# Redesigning a nanobody against a DinB-like protein

The target is a DinB-like domain-containing protein from Pseudofrankia.

Target sequence: MFPDQAAQPTPSGETQARLMAELNSVRADFHELVATIREKDWERRPPGSEWTVRQIMYHLAMGQELFASGLGGARRSLSFTPPVTVGNRINNVMTVWGARRADGASIRRKFDRGHHRLASILSTVQAEEWGNRGVQNFRGRETVESTYGVVRAHFEEHAADVRVVLAEH

Starting nanobody, numbered sequentially along the chain: QVQLQESGGGLVQAGGSLRLSCAASGSISSSDIMGWYRQAPGKEREFVAAILSDGSADYADSVKGRFTISRDNAKNTVYLQMNSLKPEDTAVYYCAVLDFEKVEFDYWGQGTQVTVSS

A model of the two together, with the target as the first chain:
């Protein structure tokens, strides 16, 4: 559930600090999840998923970079996003192809590259930038501010599938 | 770095055709996604077409059936065949490339002007 878009105040330094702490918390949870994946689990496919565990974890890491890339465009008011169906196909192709050579170490590095970009943007965002609209994702069009709220949700949606596999043994 | 060289724009009468080309060079993989976007004066840049490395293509509804995107993977070149052009297709057309390894959408050409007279 997203807050009402109308009349939202400009975020304060407390808001920036809270979002930074949440971003760091997601990173910690991601790395902990990777550490729990056993060698035998990487090629397993959660029930109802078209992706293996490897592909899901790669997708999470890739997502951090995509969020950061979209924010870069939105900060310049130059962001532009393909229609949802095109974006879904692009996302699937990137995930399947990219995960083919990925392992836990490379996935951790990829996630951290996106994390550091997101953190840098958050620490340097100007008051007039917070409401810039242009980041399109699976939940619709987002502002700079609301994108950081999506990071946690994106992680949790996919991590849940992985945890089902891990709980089975 | 990715470098993009666009060509093929110009002035054309309504109902006419143009073919745009964009050659991409530099540090890109053969798995990249290539596409075209356009911007009319006073409007936001909008998606036109994209082609994935497997050759599958997607189009904005406004150009479907009139425009065809294709690519030559050996040359890292994307083409946009634009048929049955209308005045509302008048815009600056930008080539864009997504590099899978870098996950960046910030690679854009300088654009090529397409002007469709009525």
């Amino acid at each position: 559930m997203f807050p009402d878009q109308a009349a939202q105040p400009t975020p304060s330094g407390e808001t920036q600090a809270r979002l930074m702490a949440e971003l760091n918390s997601v990173r910690a949870d991601f790395h902990e999840l990777v550490a729990t994946i056993r060698e035998k689990d990487w090629e397993r496919r959660p029930p109802g998923s078209e992706w293996t565990v490897r592909q899901i974890m790669y997708h999470l890491a890739m997502g951090q970079e995509l969020f950061a890339s979209g924010l870069g465009g939105a900060r310049r008011s130059l962001s532009f996003t393909p229609p949802v169906t095109v974006g879904n196909r692009i996302n699937n192709v990137m995930t399947v192809w990219g995960a083919r050579r990925a392992d836990g170490a490379s996935i951790r590095r990829k996630f951290d590259r996106g994390h550091h970009r997101l953190a840098s943007i958050l620490s340097t965002v100007q008051a007039e930038e917070w409401g810039n609209r242009g980041v399109q994702n699976f939940r619709g069009r987002e502002t700079v501010e609301s994108t950081y709220g999506v990071v946690r949700a994106h992680f949790e949606e996919h991590a849940a599938d992985v945890r089902v596999v891990l709980a089975e043994h | 770095q990715v470098q993009l060289q666009e060509s093929g724009g110009g002035l054309v009468q309504a109902g006419g055709s143009l073919r745009l080309s964009c050659a991409a060079s530099g540090s890109i993989s053969s798995s990249d996604i290539m596409g075209w976007y356009r911007q009319a004066p006073g409007k936001e840049r909008e998606f036109v077409a994209a082609i994935l490395s497997d050759g599958s293509a997607d189009y904005a509804d406004s150009v479907k059936g009139r425009f065809t995107i294709s690519r030559d993977n050996a040359k890292n070149t994307v083409y946009l065949q634009m048929n049955s052009l209308k005045p509302e297709d008048t815009a600056v057309y930008y080539c864009a490339v997504l590099d899978f390894e870098k996950v960046e959408f910030d690679y854009w050409g300088q654009g090529t002007q397409v002007t469709v007279s009525s």

Every structure and binding effect described here is computed, not measured.

## Round 1: L52E + E104Q

Combining L52E in CDR2 with E104Q in CDR3 decreases predicted affinity. One change replaces a hydrophobic side chain with an acid, and the other removes a charge. Neither this variant nor the starting nanobody can be placed reliably on the target, so contacts offer no explanation. The starting design stays.

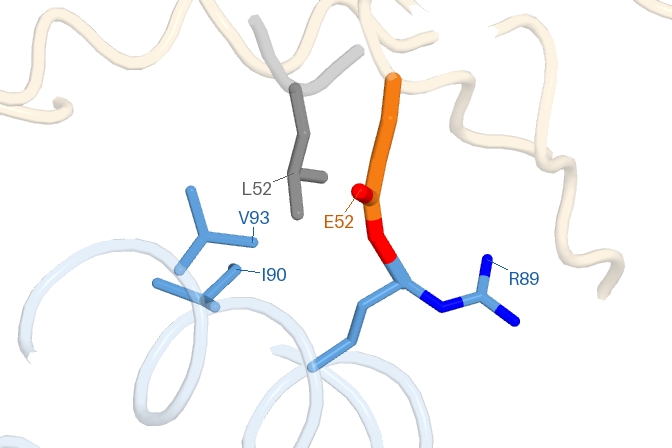
L52E near target R89, I90 and V93, with the old side chain gray, the new one orange and target residues blue. In every panel, a dashed line is a polar contact in that particular model; the text counts only contacts that most of the models share.

## Round 2: D58E + E104A

With D58E in CDR2 and E104A in CDR3, the nanobody is predicted to bind better, and both changes are kept. A defined complex emerges: E58 rests against target V86 and forms a salt bridge with target R89, while A104 only grazes target S69 and R117. Glutamate's longer reach may help, as may removing the acid at 104.

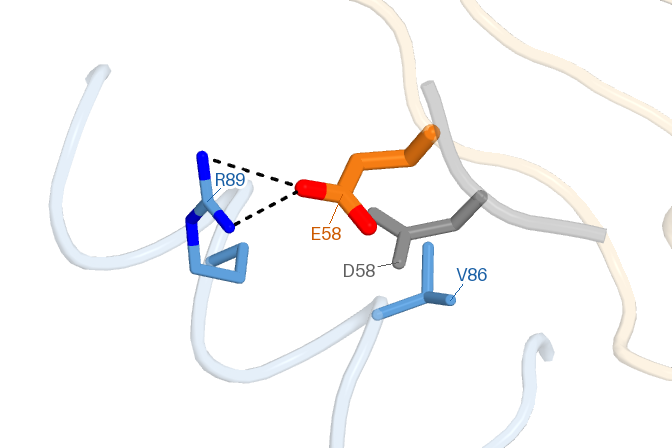
D58E beside target V86 and R89.

## Round 3: F100I + V103P + F105Y

The CDR3 changes F100I + V103P + F105Y are computed to be strongly unfavorable. Beforehand, F100 lies against target M94, W97 and G98, V103 against target M62, E65, L66 and M94, and F105 against target L66 and F80. Afterward, no reliable placement remains. Reshaping this largely hydrophobic surface, or constraining the loop with proline, could be responsible.

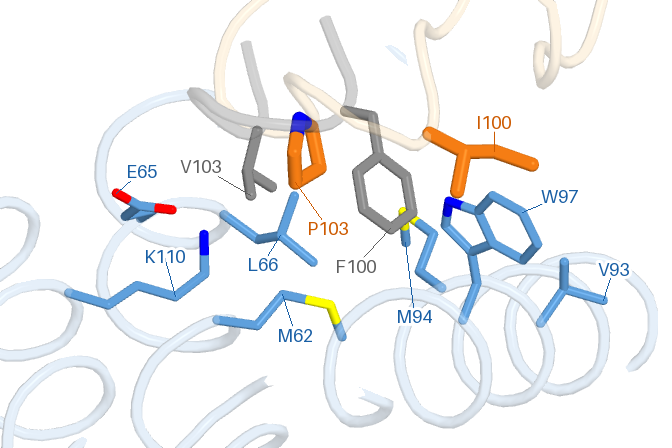
V103P and F100I among target M62, L66, M94 and W97.

## Round 4: K102D

Predicted affinity decreases with K102D in CDR3. K102 has a backbone hydrogen bond to target R117, whereas D102 merely brushes target E65, R113 and R117. An acid might seem suited to two arginines, but here it forms no salt bridge to offset the lost bond.

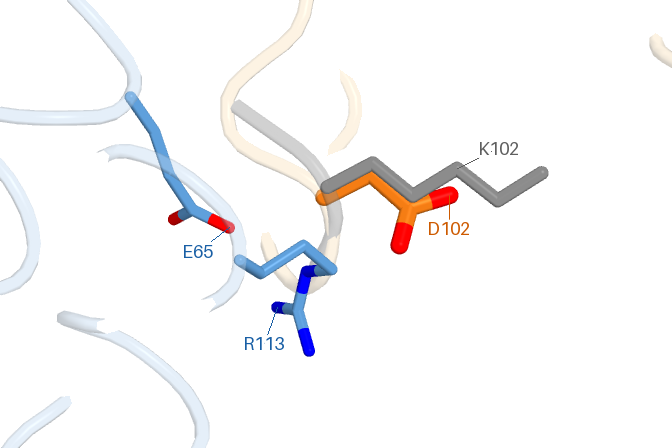
K102D near target E65 and R113.

## Round 5: S53D + F100W

S53D in CDR2 and F100W in CDR3 have a large negative predicted effect. Both original residues touch target W97, and the variant has no dependable binding arrangement. Tryptophan may be too large for the space beside target M94 and G98, or a charge at 53 may be poorly accommodated.

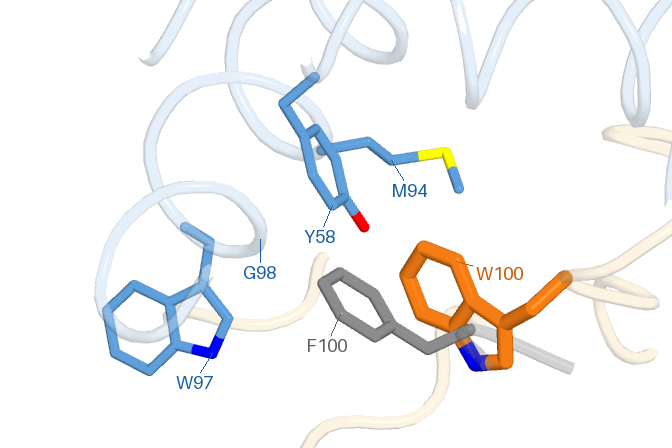
F100W, overlaid on the earlier design's pose, with target Y58, M94, W97 and G98.

## Round 6: S53P + K102D + D106E

S53P in CDR2, with K102D + D106E in CDR3, increases predicted affinity, giving a new best design so far. P53 preserves the contact with target W97. Where D106 scarcely reaches target R76, E106 lies against target S79 and F80 and hydrogen-bonds to the latter's backbone.

D102 now trades the backbone hydrogen bond for salt bridges to target R113 and R117, despite the nearby negative charge of target E65. K102D alone is unfavorable in round 4, so its value may depend on the accompanying changes.

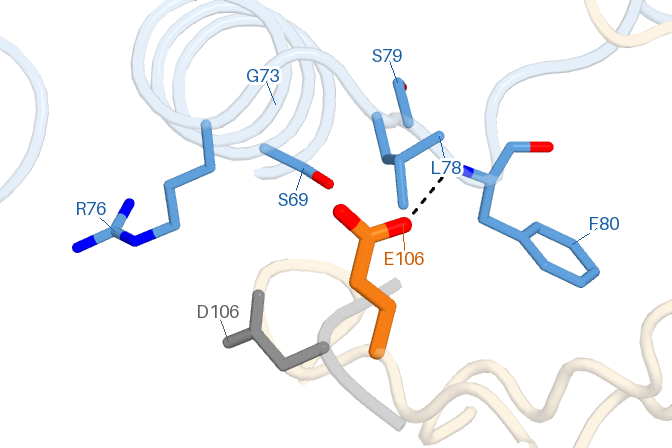
D106E alongside target R76, S79 and F80.

## Round 7: D54Y + V103N + E106T

The variant carrying D54Y in CDR2 and V103N + E106T in CDR3 is predicted to bind far worse. Position 54 loses target V93, position 103 its backbone hydrogen bond to target S69, and position 106 its bond to the target F80 backbone. The nanobody also shifts, taking F100 off target W97 and G98. No single change can be blamed.

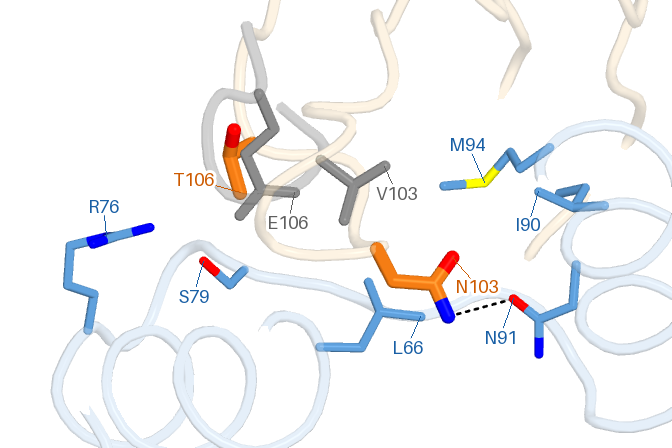
V103N and E106T near target L66, S79 and M94, with the old binder overlaid on the new pose.

## Round 8: P53Y

On its own, P53Y in CDR2 sharply decreases predicted affinity. Proline sits against target W97, but tyrosine finds no lasting contact, and neighboring D54 loses target V93. Since serine also reaches that tryptophan, the site probably needs a compact residue.

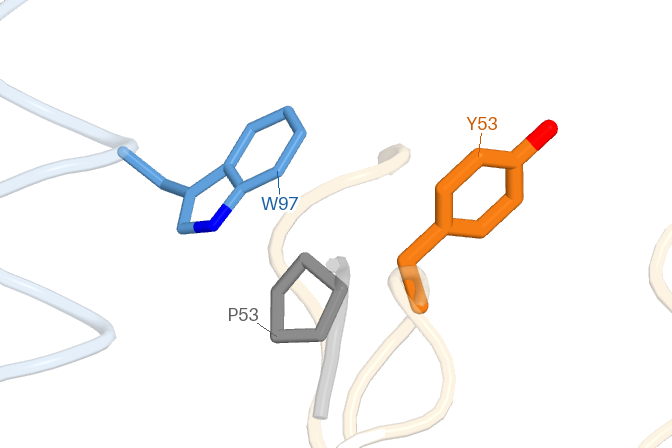
P53Y next to target W97.

## Round 9: S31D

S31D in CDR1 is computed to be favorable and is carried forward. Serine only skims target W97, whereas aspartate hydrogen-bonds to it and forms salt bridges with target R100 and R101. This isolated change suggests that an acid suits the positively charged edge of the site.

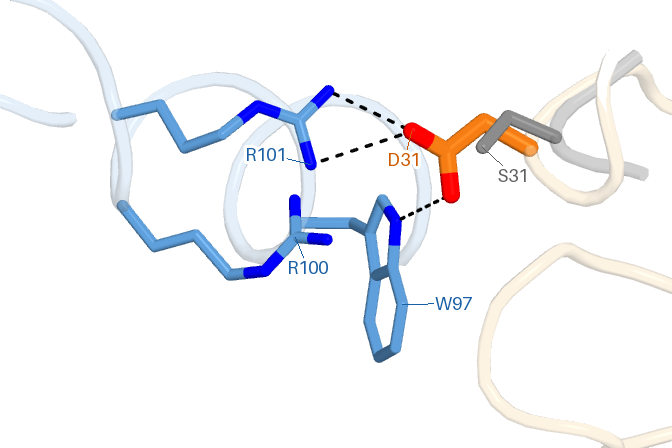
S31D with target W97, R100 and R101.

## Round 10: D102R + A104W

The predicted effect of D102R + A104W in CDR3 is negative. Reversing the charge at 102 removes the salt bridges to target R113 and R117. W104 touches target E65, S69 and R113 in place of alanine's contact with target R117, but this broader packing apparently fails to compensate.

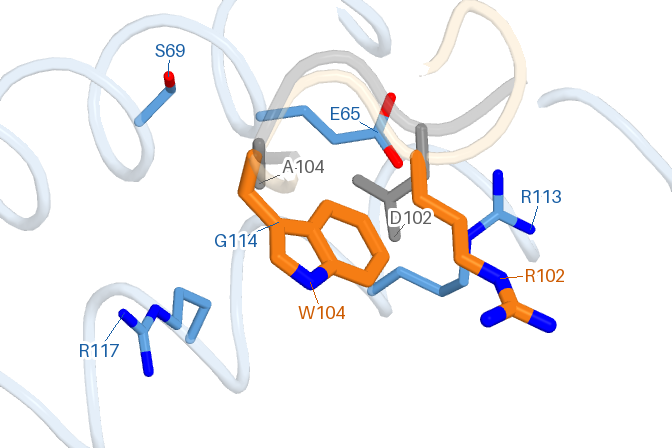
A104W and D102R around target E65, S69, R113 and R117.

## Round 11: F105N + E106D

Predicted affinity increases with F105N + E106D in CDR3, and both join the best design so far. N105 hydrogen-bonds to target R117, which phenylalanine simply leans on. E106 by now only grazes target S69 and R76, while D106 forms a salt bridge with target R76 and bonds to the target F80 backbone. Aspartate is the starting residue at 106, so its improved fit may reflect the altered loop around it.

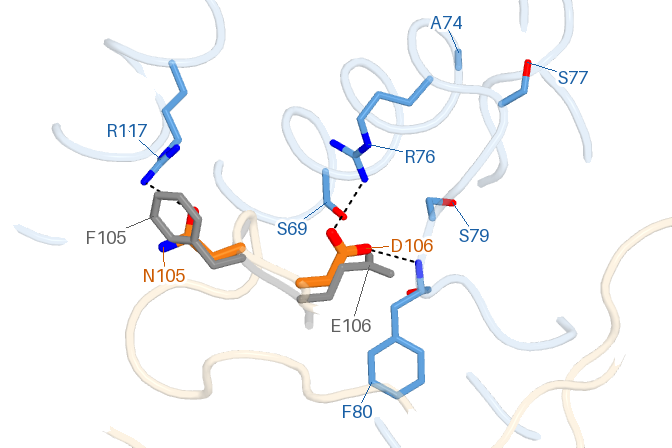
E106D and F105N with target R76, F80 and R117.

## Round 12: D31V + F100V

With D31V in CDR1 and F100V in CDR3, the design is predicted to bind worse. D31, whose salt bridges no longer appear, exchanges its hydrogen bond to target W97 for valine's nonpolar contact. V100 only brushes target Y58, M94 and K110, and is probably too small to replace the ring against target M94, W97 and G98.

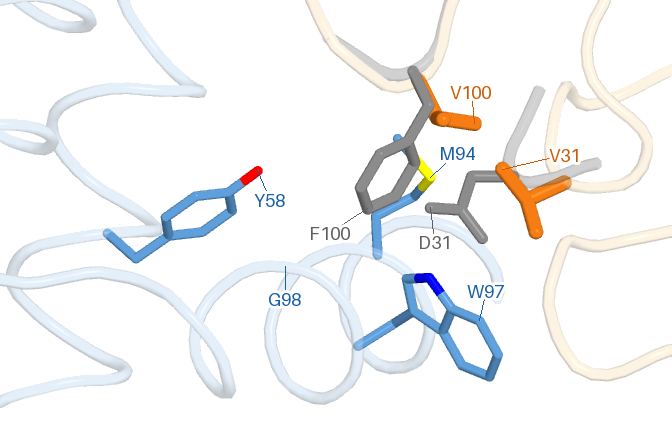
F100V and D31V near target Y58, M94, W97 and G98.

## Round 13: L98Y + A104N

L98Y + A104N in CDR3 leaves predicted affinity essentially unchanged, and neither is kept. Y98 adds hydrogen bonds to the backbone of target S79 and F80, and N104 to that of target E65 and S69. Meanwhile, V103 loses its hold on target E65. The new bonds may only repay that loss and the cost of stripping water from polar groups.

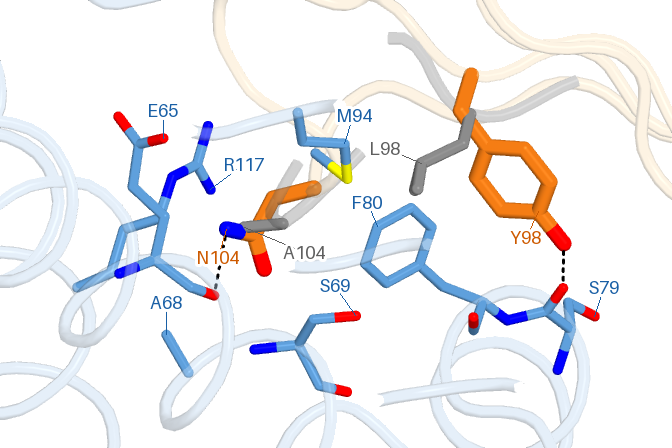
A104N and L98Y beside target E65, S69, S79 and F80.

## Round 14: E101G + D102E

The CDR3 pair E101G + D102E is computed to be highly unfavorable. E101's backbone hydrogen bonds to target K110 and R113 disappear along with D102's salt bridges, and neither replacement holds a stable contact. F100 also leaves target W97 and G98. Glycine may loosen the loop, or the longer acid may fit poorly despite its conserved charge.

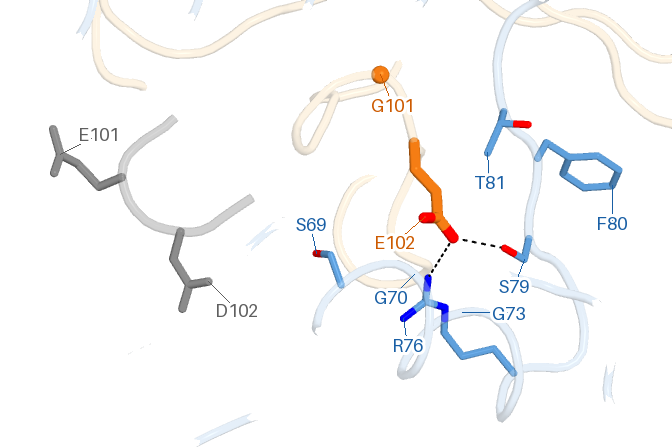
D102E and E101G, with the old binder overlaid on the new pose and target S69, R76, S79 and F80 drawn.

## Round 15: D102Y

D102Y in CDR3 decreases predicted affinity. Tyrosine still touches target R113 but cannot form aspartate's salt bridges, and V103 loses its backbone hydrogen bond to target E65. Pairing with the arginines appears to matter more than relieving repulsion from that glutamate.

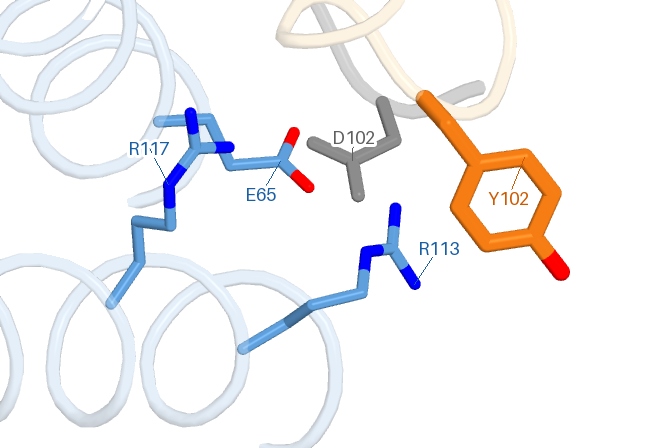
D102Y among target E65, R113 and R117.

## What the predictions favor

The best design overall comes from round 11 and is predicted to bind far better than the start. It carries S31D + S53P + D58E + K102D + E104A + F105N, with position 106 back at aspartate.

Final sequence: QVQLQESGGGLVQAGGSLRLSCAASGSISSDDIMGWYRQAPGKEREFVAAILPDGSAEYADSVKGRFTISRDNAKNTVYLQMNSLKPEDTAVYYCAVLDFEDVANDYWGQGTQVTVSS

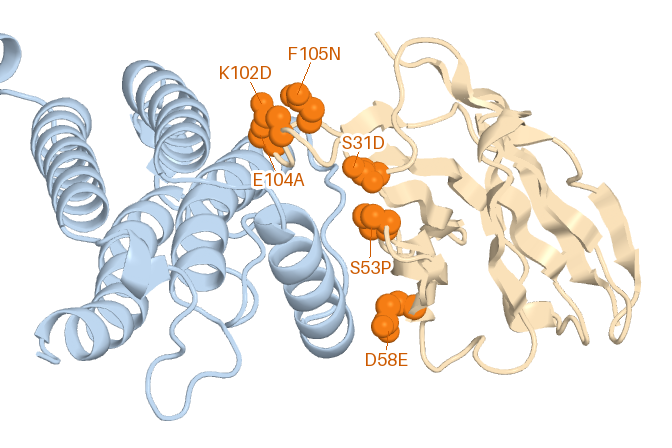
The final complex, with the target pale blue, the binder pale orange and side chains that differ from the start as orange spheres.

The predictions favor a hydrophobic center: phenylalanine at binder position 100 against target M94, W97 and G98, valine at 103 against target L66 and M94, and a compact residue at 53 beside target W97. Binder I33, Y37, L98 and W108 surround target F80.

Around that center, they favor acids facing arginines, with binder E58 at target R89, D102 at target R113 and R117, and D106 at target R76. Binder D31 and N105 supply hydrogen bonds to target W97 and R117 respectively, while the backbone of binder E101 holds target K110 and R113.

Single changes argue against tyrosine at binder positions 53 and 102. Combined changes, which assign blame less surely, argue against resizing F100, replacing V103 with proline or asparagine, putting glycine at 101, and lengthening D102 or reversing its charge.